# A minibinder against a Flavobacteriales NTPase

A loop valine, a hydrophobic side chain in charged company, marked this site on an NTPase from Flavobacteriales. Lysines and aspartates lay around it, in the loop and the adjoining helix. All structures and outcomes here came from computation, and no affinity was measured.

Target sequence: MIYTLTGEIEIGKSSALLKWANKRTDVFGVISPTNEDNKRYFLDINTRESFKMLATEIDDEIITVGRYRFLKAAFKRVNAIIEKEVTSNDSGFILIDELGKLELRSGGLHKSAELAINKTKHNKGQHLILVVRSELLDAILKKYKIVDSECISANQLLEQYIDNVTKVTKEDYQKL

Starting minibinder: GPHERFLDAIDLAGNIRRLEQAEDPEAEREKIVEEFRAEQERQAREYNLSDKEQVELYRFMRQILAFFRRIVRARLAQ

The predicted pose of the binder on its target:
């Protein structure tokens, strides 16, 4: 199942994702929390390693979106993490945070999005959570041909909504 | 408009009956999802739909398929 999480500043979005993921053993992917200085960074859910997203003035391998300067190497690293996890796992949850303007132009996390969406379509036990800029949601879903998705909130994650709807179903028992 | 053309091309009542009567309603819904995607692609080409029209049609299709998910969930709860 593909889930979308929208909202630019919902209280505790990254905290809700991490709290939910900490209660499970089958959550993979990368989220984009904000530090004490209001700077976003990438966090690998599986390894718990974090790395910078934003370039400084001295960095030369960058991607520019408006006034923001992103490290090209950070996006390459996320794409490599997701590719490895997609090829290594047939079930559980992949997190991709965030899809926006770069991905509409087939940049940024585009390779990760394509791989994870394709895996989820072809594997019934595989789920995907896409964090998407709210104003770009419809365009992102059209670009990746996602006609079948469910919008969720951070509060629904904390209330274990996903856990309740993805528990073993009659379908799983019928396979046995 | 694009919404009306899409509804005319799909059998909404027939799709609801497929989901209510299917032995595996989730598998049947997945077939309908692919039928919806194929029909959208056909109409986008035949009628030269703009990017805006295609986005709006995708939104309309998601609303219908969300309704179909509720039908499937209701069956599985029985």
């Amino acid at each position: 199942m593909i889930y979308t999480l929208t909202g630019e500043i919902e209280i505790g979005k990254s905290s809700a994702l991490l709290k939910w993921a900490n209660k499970r053993t089958d959550v993979f992917g990368v989220i984009s929390p904000t530090n004490e200085d209001n700077k976003r960074y990438f966090l690998d859910i599986n390894t718990r390693e974090s790395f910078k997203m934003l370039a400084t003035e001295i960095d030369d391998e960058i991607i520019t979106v408006g006034r923001y300067r992103f490290l090209k190497a950070a996006f390459k690293r996320v794409n490599a993490i997701i590719e490895k996890e997609v090829t290594s796992n047939d079930s559980g949850f992949i997190l991709i945070d965030e899809l926006g303007k770069l991905e509409l132009r087939s940049g940024g996390l585009h390779k990760s999005a394509e791989l994870a969406i394709n895996k989820t379509k072809h594997n019934k036990g595989q789920h995907l959570i896409l964090v998407v800029r709210s104003e770009l949601l419809d365009a992102i879903l059209k670009k990746y041909k996602i006609v079948d998705s469910e919008c969720i909130s951070a509060n629904q994650l904390l209330e274990q909504y996903i856990d309740n709807v993805t528990k073993v179903t009659k379908e799983d028992y019928q396979k046995l | 408009g694009p919404h009306e053309r899409f509804l005319d091309a799909i059998d909404l009542a027939g799709n609801i009956r497929r989901l209510e009567q299917a032995e595996d309603p989730e598998a049947e819904r997945e077939k309908i999802v692919e039928e919806f995607r194929a029909e959208q692609e056909r109409q986008a080409r035949e009628y030269n739909l703009s990017d805006k029209e295609q986005v709006e049609l995708y939104r309309f299709m998601r609303q219908i398929l969300a309704f179909f998910r509720r039908i499937v969930r209701a069956r599985l709860a029985q």

The 78-residue binder faced the target with helices 3 and 4. Its V33 rested against the target's D148, while Y58, M61, R62 and L65 gathered around the valine, V147. Binder arginines formed salt bridges with the target's D138, D148 and E150.

## V33I/D51E

Binder V33, in helix 3, lay against the target's D148, and D51, in helix 4, only grazed the target's K142. Together the mutations were predicted to boost binding greatly. The pose shifted: I33 met V147, E51 formed a salt bridge with K142, and binder Y58 traded V147 for the target's L141. Better hydrophobic matching and a longer acidic arm may both have helped, but their effects were not separated. This mutant became the best design so far.

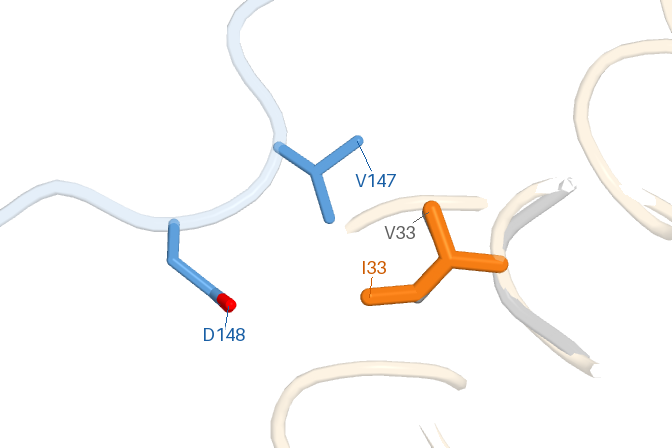
V33I near the target's V147 and D148, with the old binder laid onto the new pose, the old side chain gray, the new one orange and target residues blue. Each close-up shows one of several predicted models, with close polar atoms joined by dashes; some don't hold up in repeat predictions, and the text doesn't count them.

## R69K

In the shifted pose, binder R69 in helix 4 made only glancing contact with the target's D148. Predicted binding was improved with lysine, and the mutation was kept. K69 was just as marginal a neighbor, so the contacts did not explain the gain.

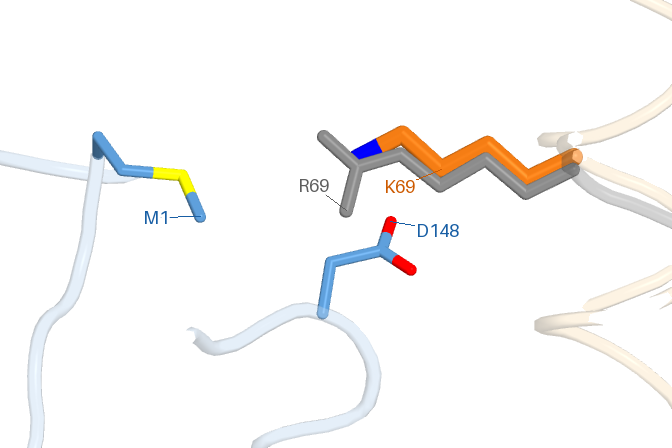
R69K with the target's M1 and D148.

## R62K

Binder R62, in helix 4, formed a salt bridge with the target's D138 and leaned on V147. The lysine mutant was a far poorer predicted binder. It could not be placed reliably on the target. Charge alone was apparently insufficient, and arginine's reach and broad guanidinium group may have let it serve both partners.

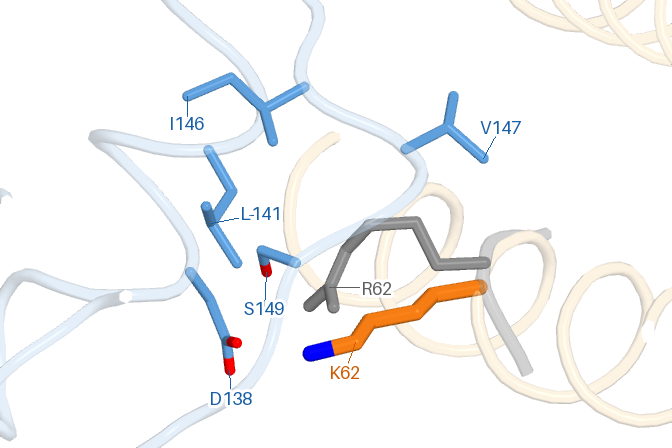
R62K laid onto the earlier pose, with the target's D138, L141, I146, V147 and S149.

## E51K

Binder E51 paired with the target's K142. Reversing its charge was computed to be highly unfavorable. No dependable pose emerged, probably because attraction to K142 had become repulsion.

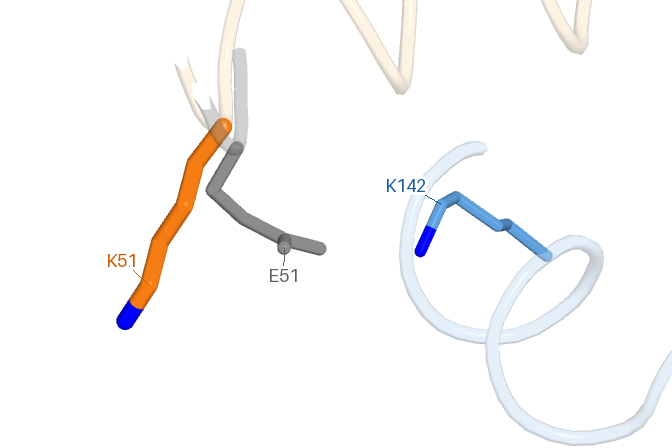
E51K laid onto the earlier pose, near the target's K142.

## V55Q

Binder V55, in helix 4, nestled against D138, A139 and K142 of the target helix. Glutamine was predicted to diminish binding sharply. It touched only A139, and binder Y58 lost L141. A longer, polar side chain seemed ill suited to this close approach between helices.

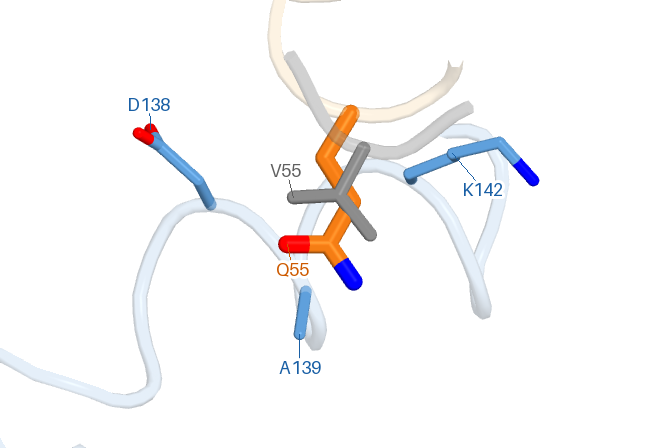
V55Q with the target's D138, A139 and K142.

## R59N/R62F

Binder R59 and R62, both in helix 4, formed salt bridges with the target's D138, and R62 also touched V147. Predicted binding was greatly reduced in the double mutant. Its placement was uncertain, plausibly because neither replacement could balance the aspartate's charge, though each mutation's share was unknown.

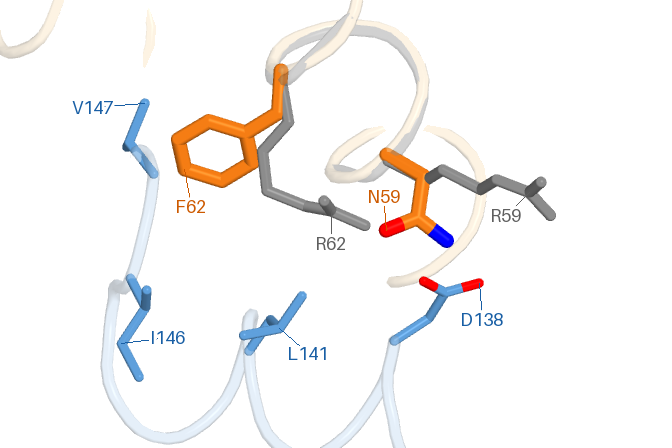
R59N/R62F laid onto the earlier pose, with the target's D138, L141, I146 and V147.

## L65W

Binder L65, in helix 4, sat against the target's V147. Tryptophan made a much poorer predicted binder. It reached both V147 and D148, and other loop contacts appeared, but binder R62 lost its salt bridge to D138 and V55 lost K142. The large ring may have pried the binder away from the target helix.

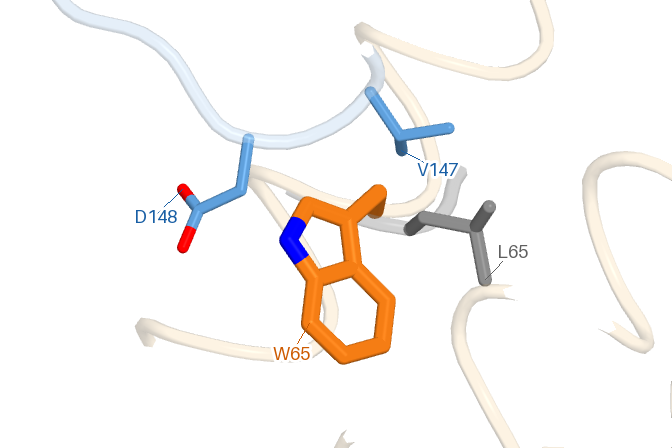
L65W beside the target's V147 and D148.

## Q40Y/K69V

Binder Q40, in helix 3, brushed the target's K142, and K69 brushed D148. The pair of mutations was computed to be strongly unfavorable. The model found no trustworthy pose, a failure that such faint original contacts did not explain.

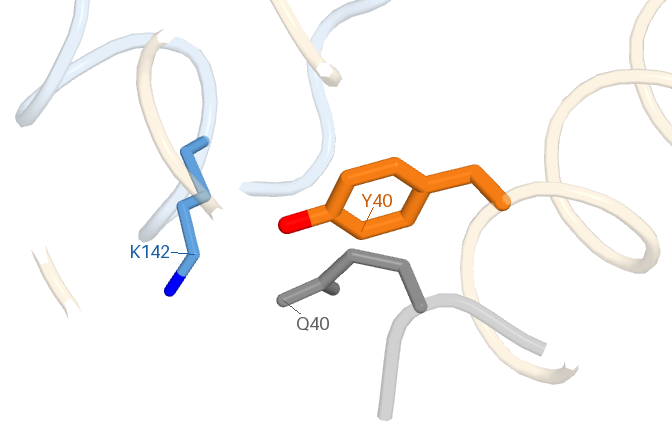
Q40Y near the target's K142.

## E41M

Binder E41, in helix 3, lay just within reach of the target's K145. With methionine, predicted binding was severely reduced. M41 made no lasting contact, and binder Y58 lost L141. The acid may have offered a useful attraction to K145 even at a distance.

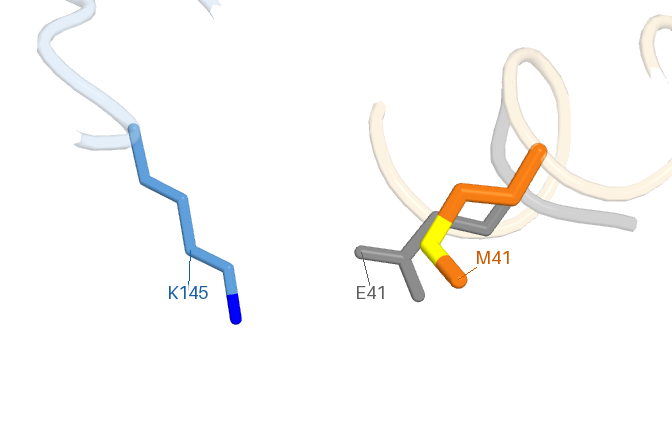
E41M near the target's K145.

## I33Y

Binder I33 rested on the target's V147. Tyrosine was predicted to diminish binding. It still met V147, but binder Q54 lost contact with the target's K142, suggesting that the bulkier ring fitted less neatly and disturbed the wider interface.

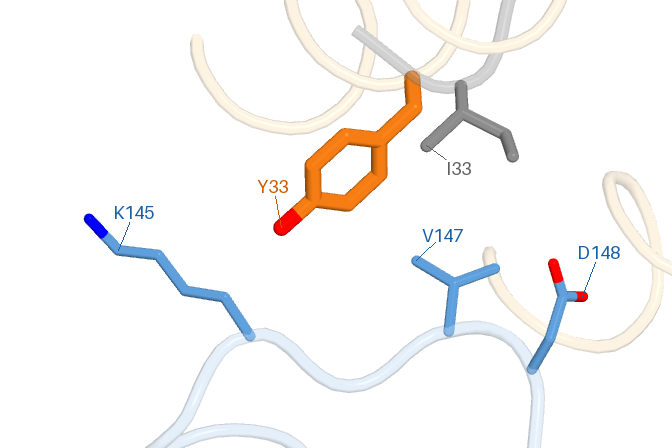
I33Y with the target's K145, V147 and D148.

## L65Y

Binder L65, against the target's V147, was next replaced by tyrosine. This mutant was a poorer predicted binder. Like tryptophan, Y65 extended to D148 while binder V55 lost K142. The R62 salt bridge to D138 survived, however, perhaps explaining the milder penalty.

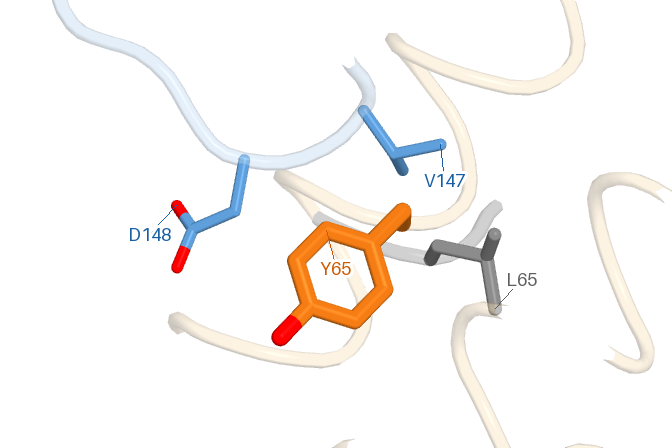
L65Y beside the target's V147 and D148.

## Y58D

Binder Y58, in helix 4, lay across the target's L141, K142, K145 and I146 and hydrogen-bonded to the I146 backbone. Aspartate was computed to be very unfavorable. No convincing pose remained. Despite the nearby lysines, a short acid presumably could not replace the ring's broad surface or the hydroxyl's reach.

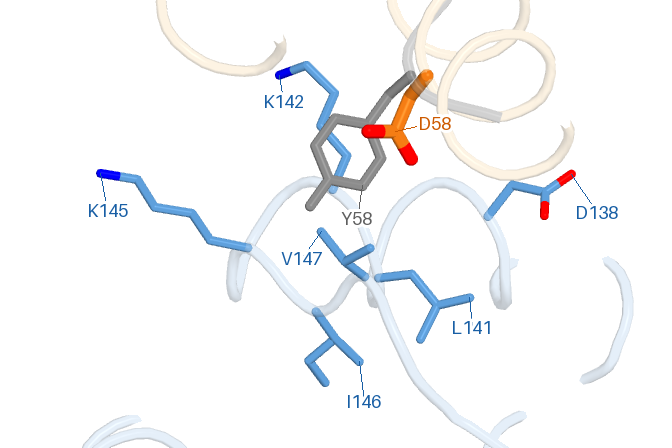
Y58D laid onto the earlier pose, with the target's D138, L141, K142, K145, I146 and V147.

## Q54V/Y58W

Binder Q54, in helix 4, touched the target's K142, while Y58 spanned L141, K142, K145 and I146. Predicted binding was greatly reduced by the two mutations. V54 kept its contact, but W58 lost L141, I146 and the backbone hydrogen bond. Tryptophan probably fitted tyrosine's niche poorly, although Q54V may have contributed.

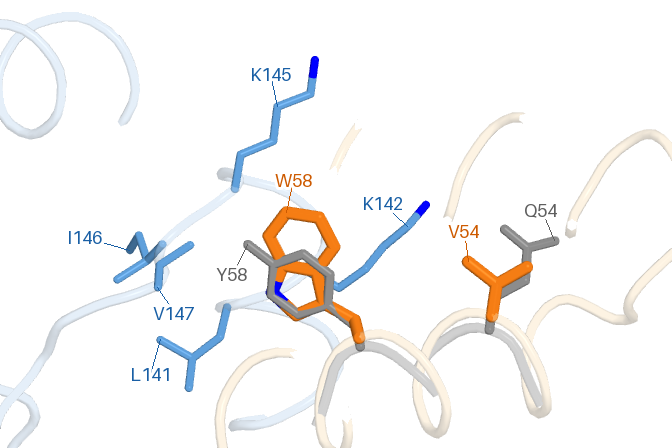
Q54V/Y58W with the target's L141, K142, K145, I146 and V147.

## R37L

Binder R37, in helix 3, lay against the target's K145 and hydrogen-bonded to its backbone, but was also close to the positive K121. Leucine was predicted to boost binding. L37 only skimmed V147, while binder E41 gained a salt bridge with K145. Removing a positive charge from among lysines likely eased repulsion and let that pair form. The mutant became the best design so far.

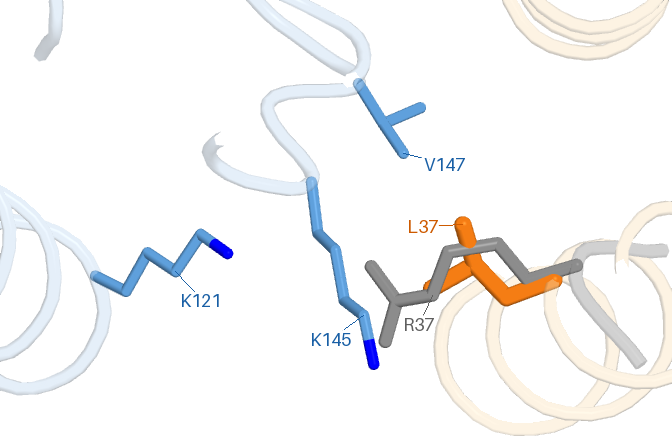
R37L with the target's K121, K145 and V147.

## R29Y/E46K

In helix 3, binder R29 formed a salt bridge with the target's D148, whereas E46 had no persistent target contact. The double mutant was a poorer predicted binder. Y29 touched and hydrogen-bonded to D148, binder K69 gained a salt bridge to it, and K46 stayed out of contact. Losing the arginine's pairing may have been costly, but so may adding positive charge against a lysine-rich site.

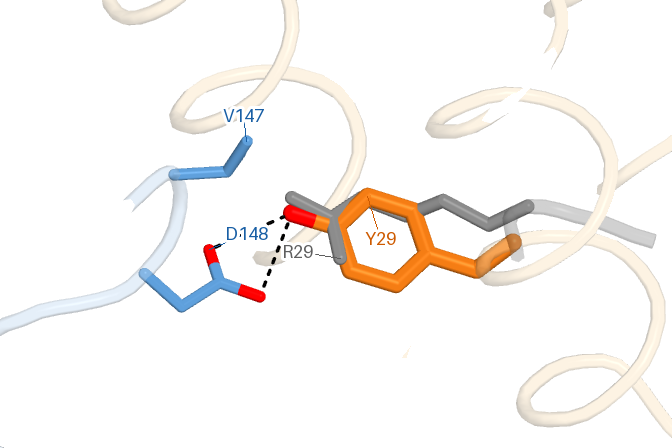
R29Y with the target's V147 and D148.

## V55P

Binder V55 fitted against the target's D138, A139 and K142. Proline was predicted to diminish binding greatly. It kept those neighbors, yet the salt bridges from binder E51 to K142 and R62 to D138 disappeared. Lacking a backbone amide hydrogen, proline may have distorted the helix carrying both residues.

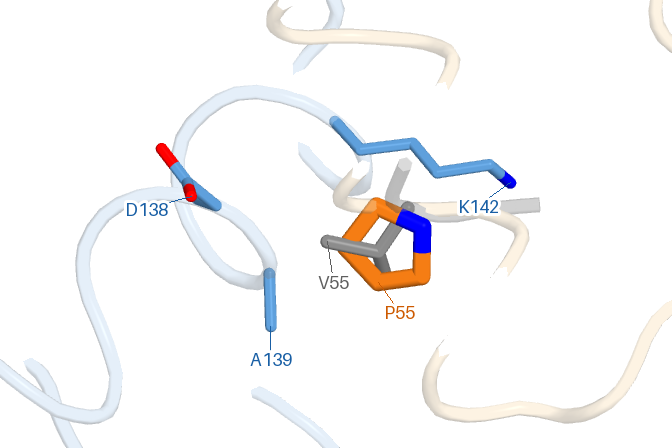
V55P with the target's D138, A139 and K142.

## I33M

Binder I33, in contact with the target's V147, was changed to methionine. Predicted binding was reduced. M33 still touched V147, but binder E51 lost its salt bridge with K142. As with tyrosine, a longer side chain may have seated the binder less well than compact isoleucine.

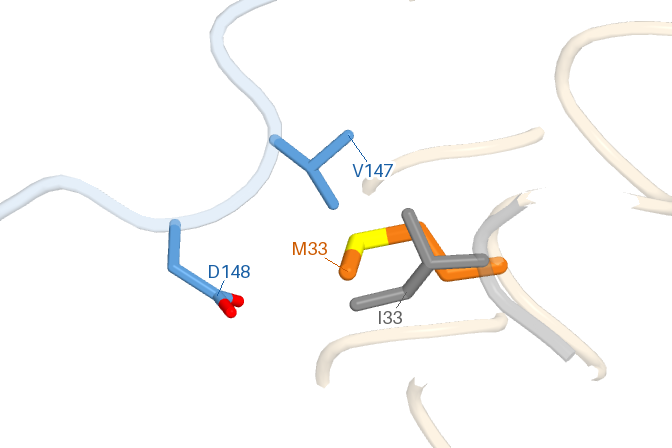
I33M with the target's V147 and D148.

## The final design

The best design overall carried V33I/R37L/D51E/R69K. It was a far better predicted binder than the starting design, with a confidently modelled interface.

Final sequence: GPHERFLDAIDLAGNIRRLEQAEDPEAEREKIIEEFLAEQERQAREYNLSEKEQVELYRFMRQILAFFKRIVRARLAQ

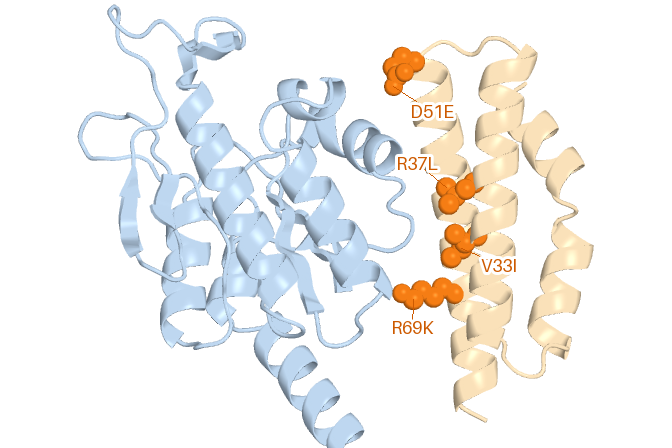
The whole final complex, with the target pale blue, the binder pale orange and side chains that differ from the start as orange spheres.

## What the target wants

The predictions favored a closely fitted core: tyrosine at binder position 58, lying across the target's helix and loop and hydrogen-bonding to the loop backbone, valine at 55 against the target helix, and isoleucine at 33 and leucine at 65 against V147.

Around that core, they favored complementary charges: binder E51 for the target's K142, E41 for K145, R59 and R62 for D138, and R29 for D148. R59 and R29 were changed only alongside other residues, so their roles were less certain. Leucine was preferred to arginine at binder position 37 and, for unclear reasons, lysine to arginine at 69.

The models disfavored positive charge beside the target's lysines, aromatic bulk at binder positions 33 and 65, methionine at 33 or 41, glutamine or proline at 55, and even the conservative lysine at 62. Added contacts with the target loop did not pay when the hold on its helix loosened.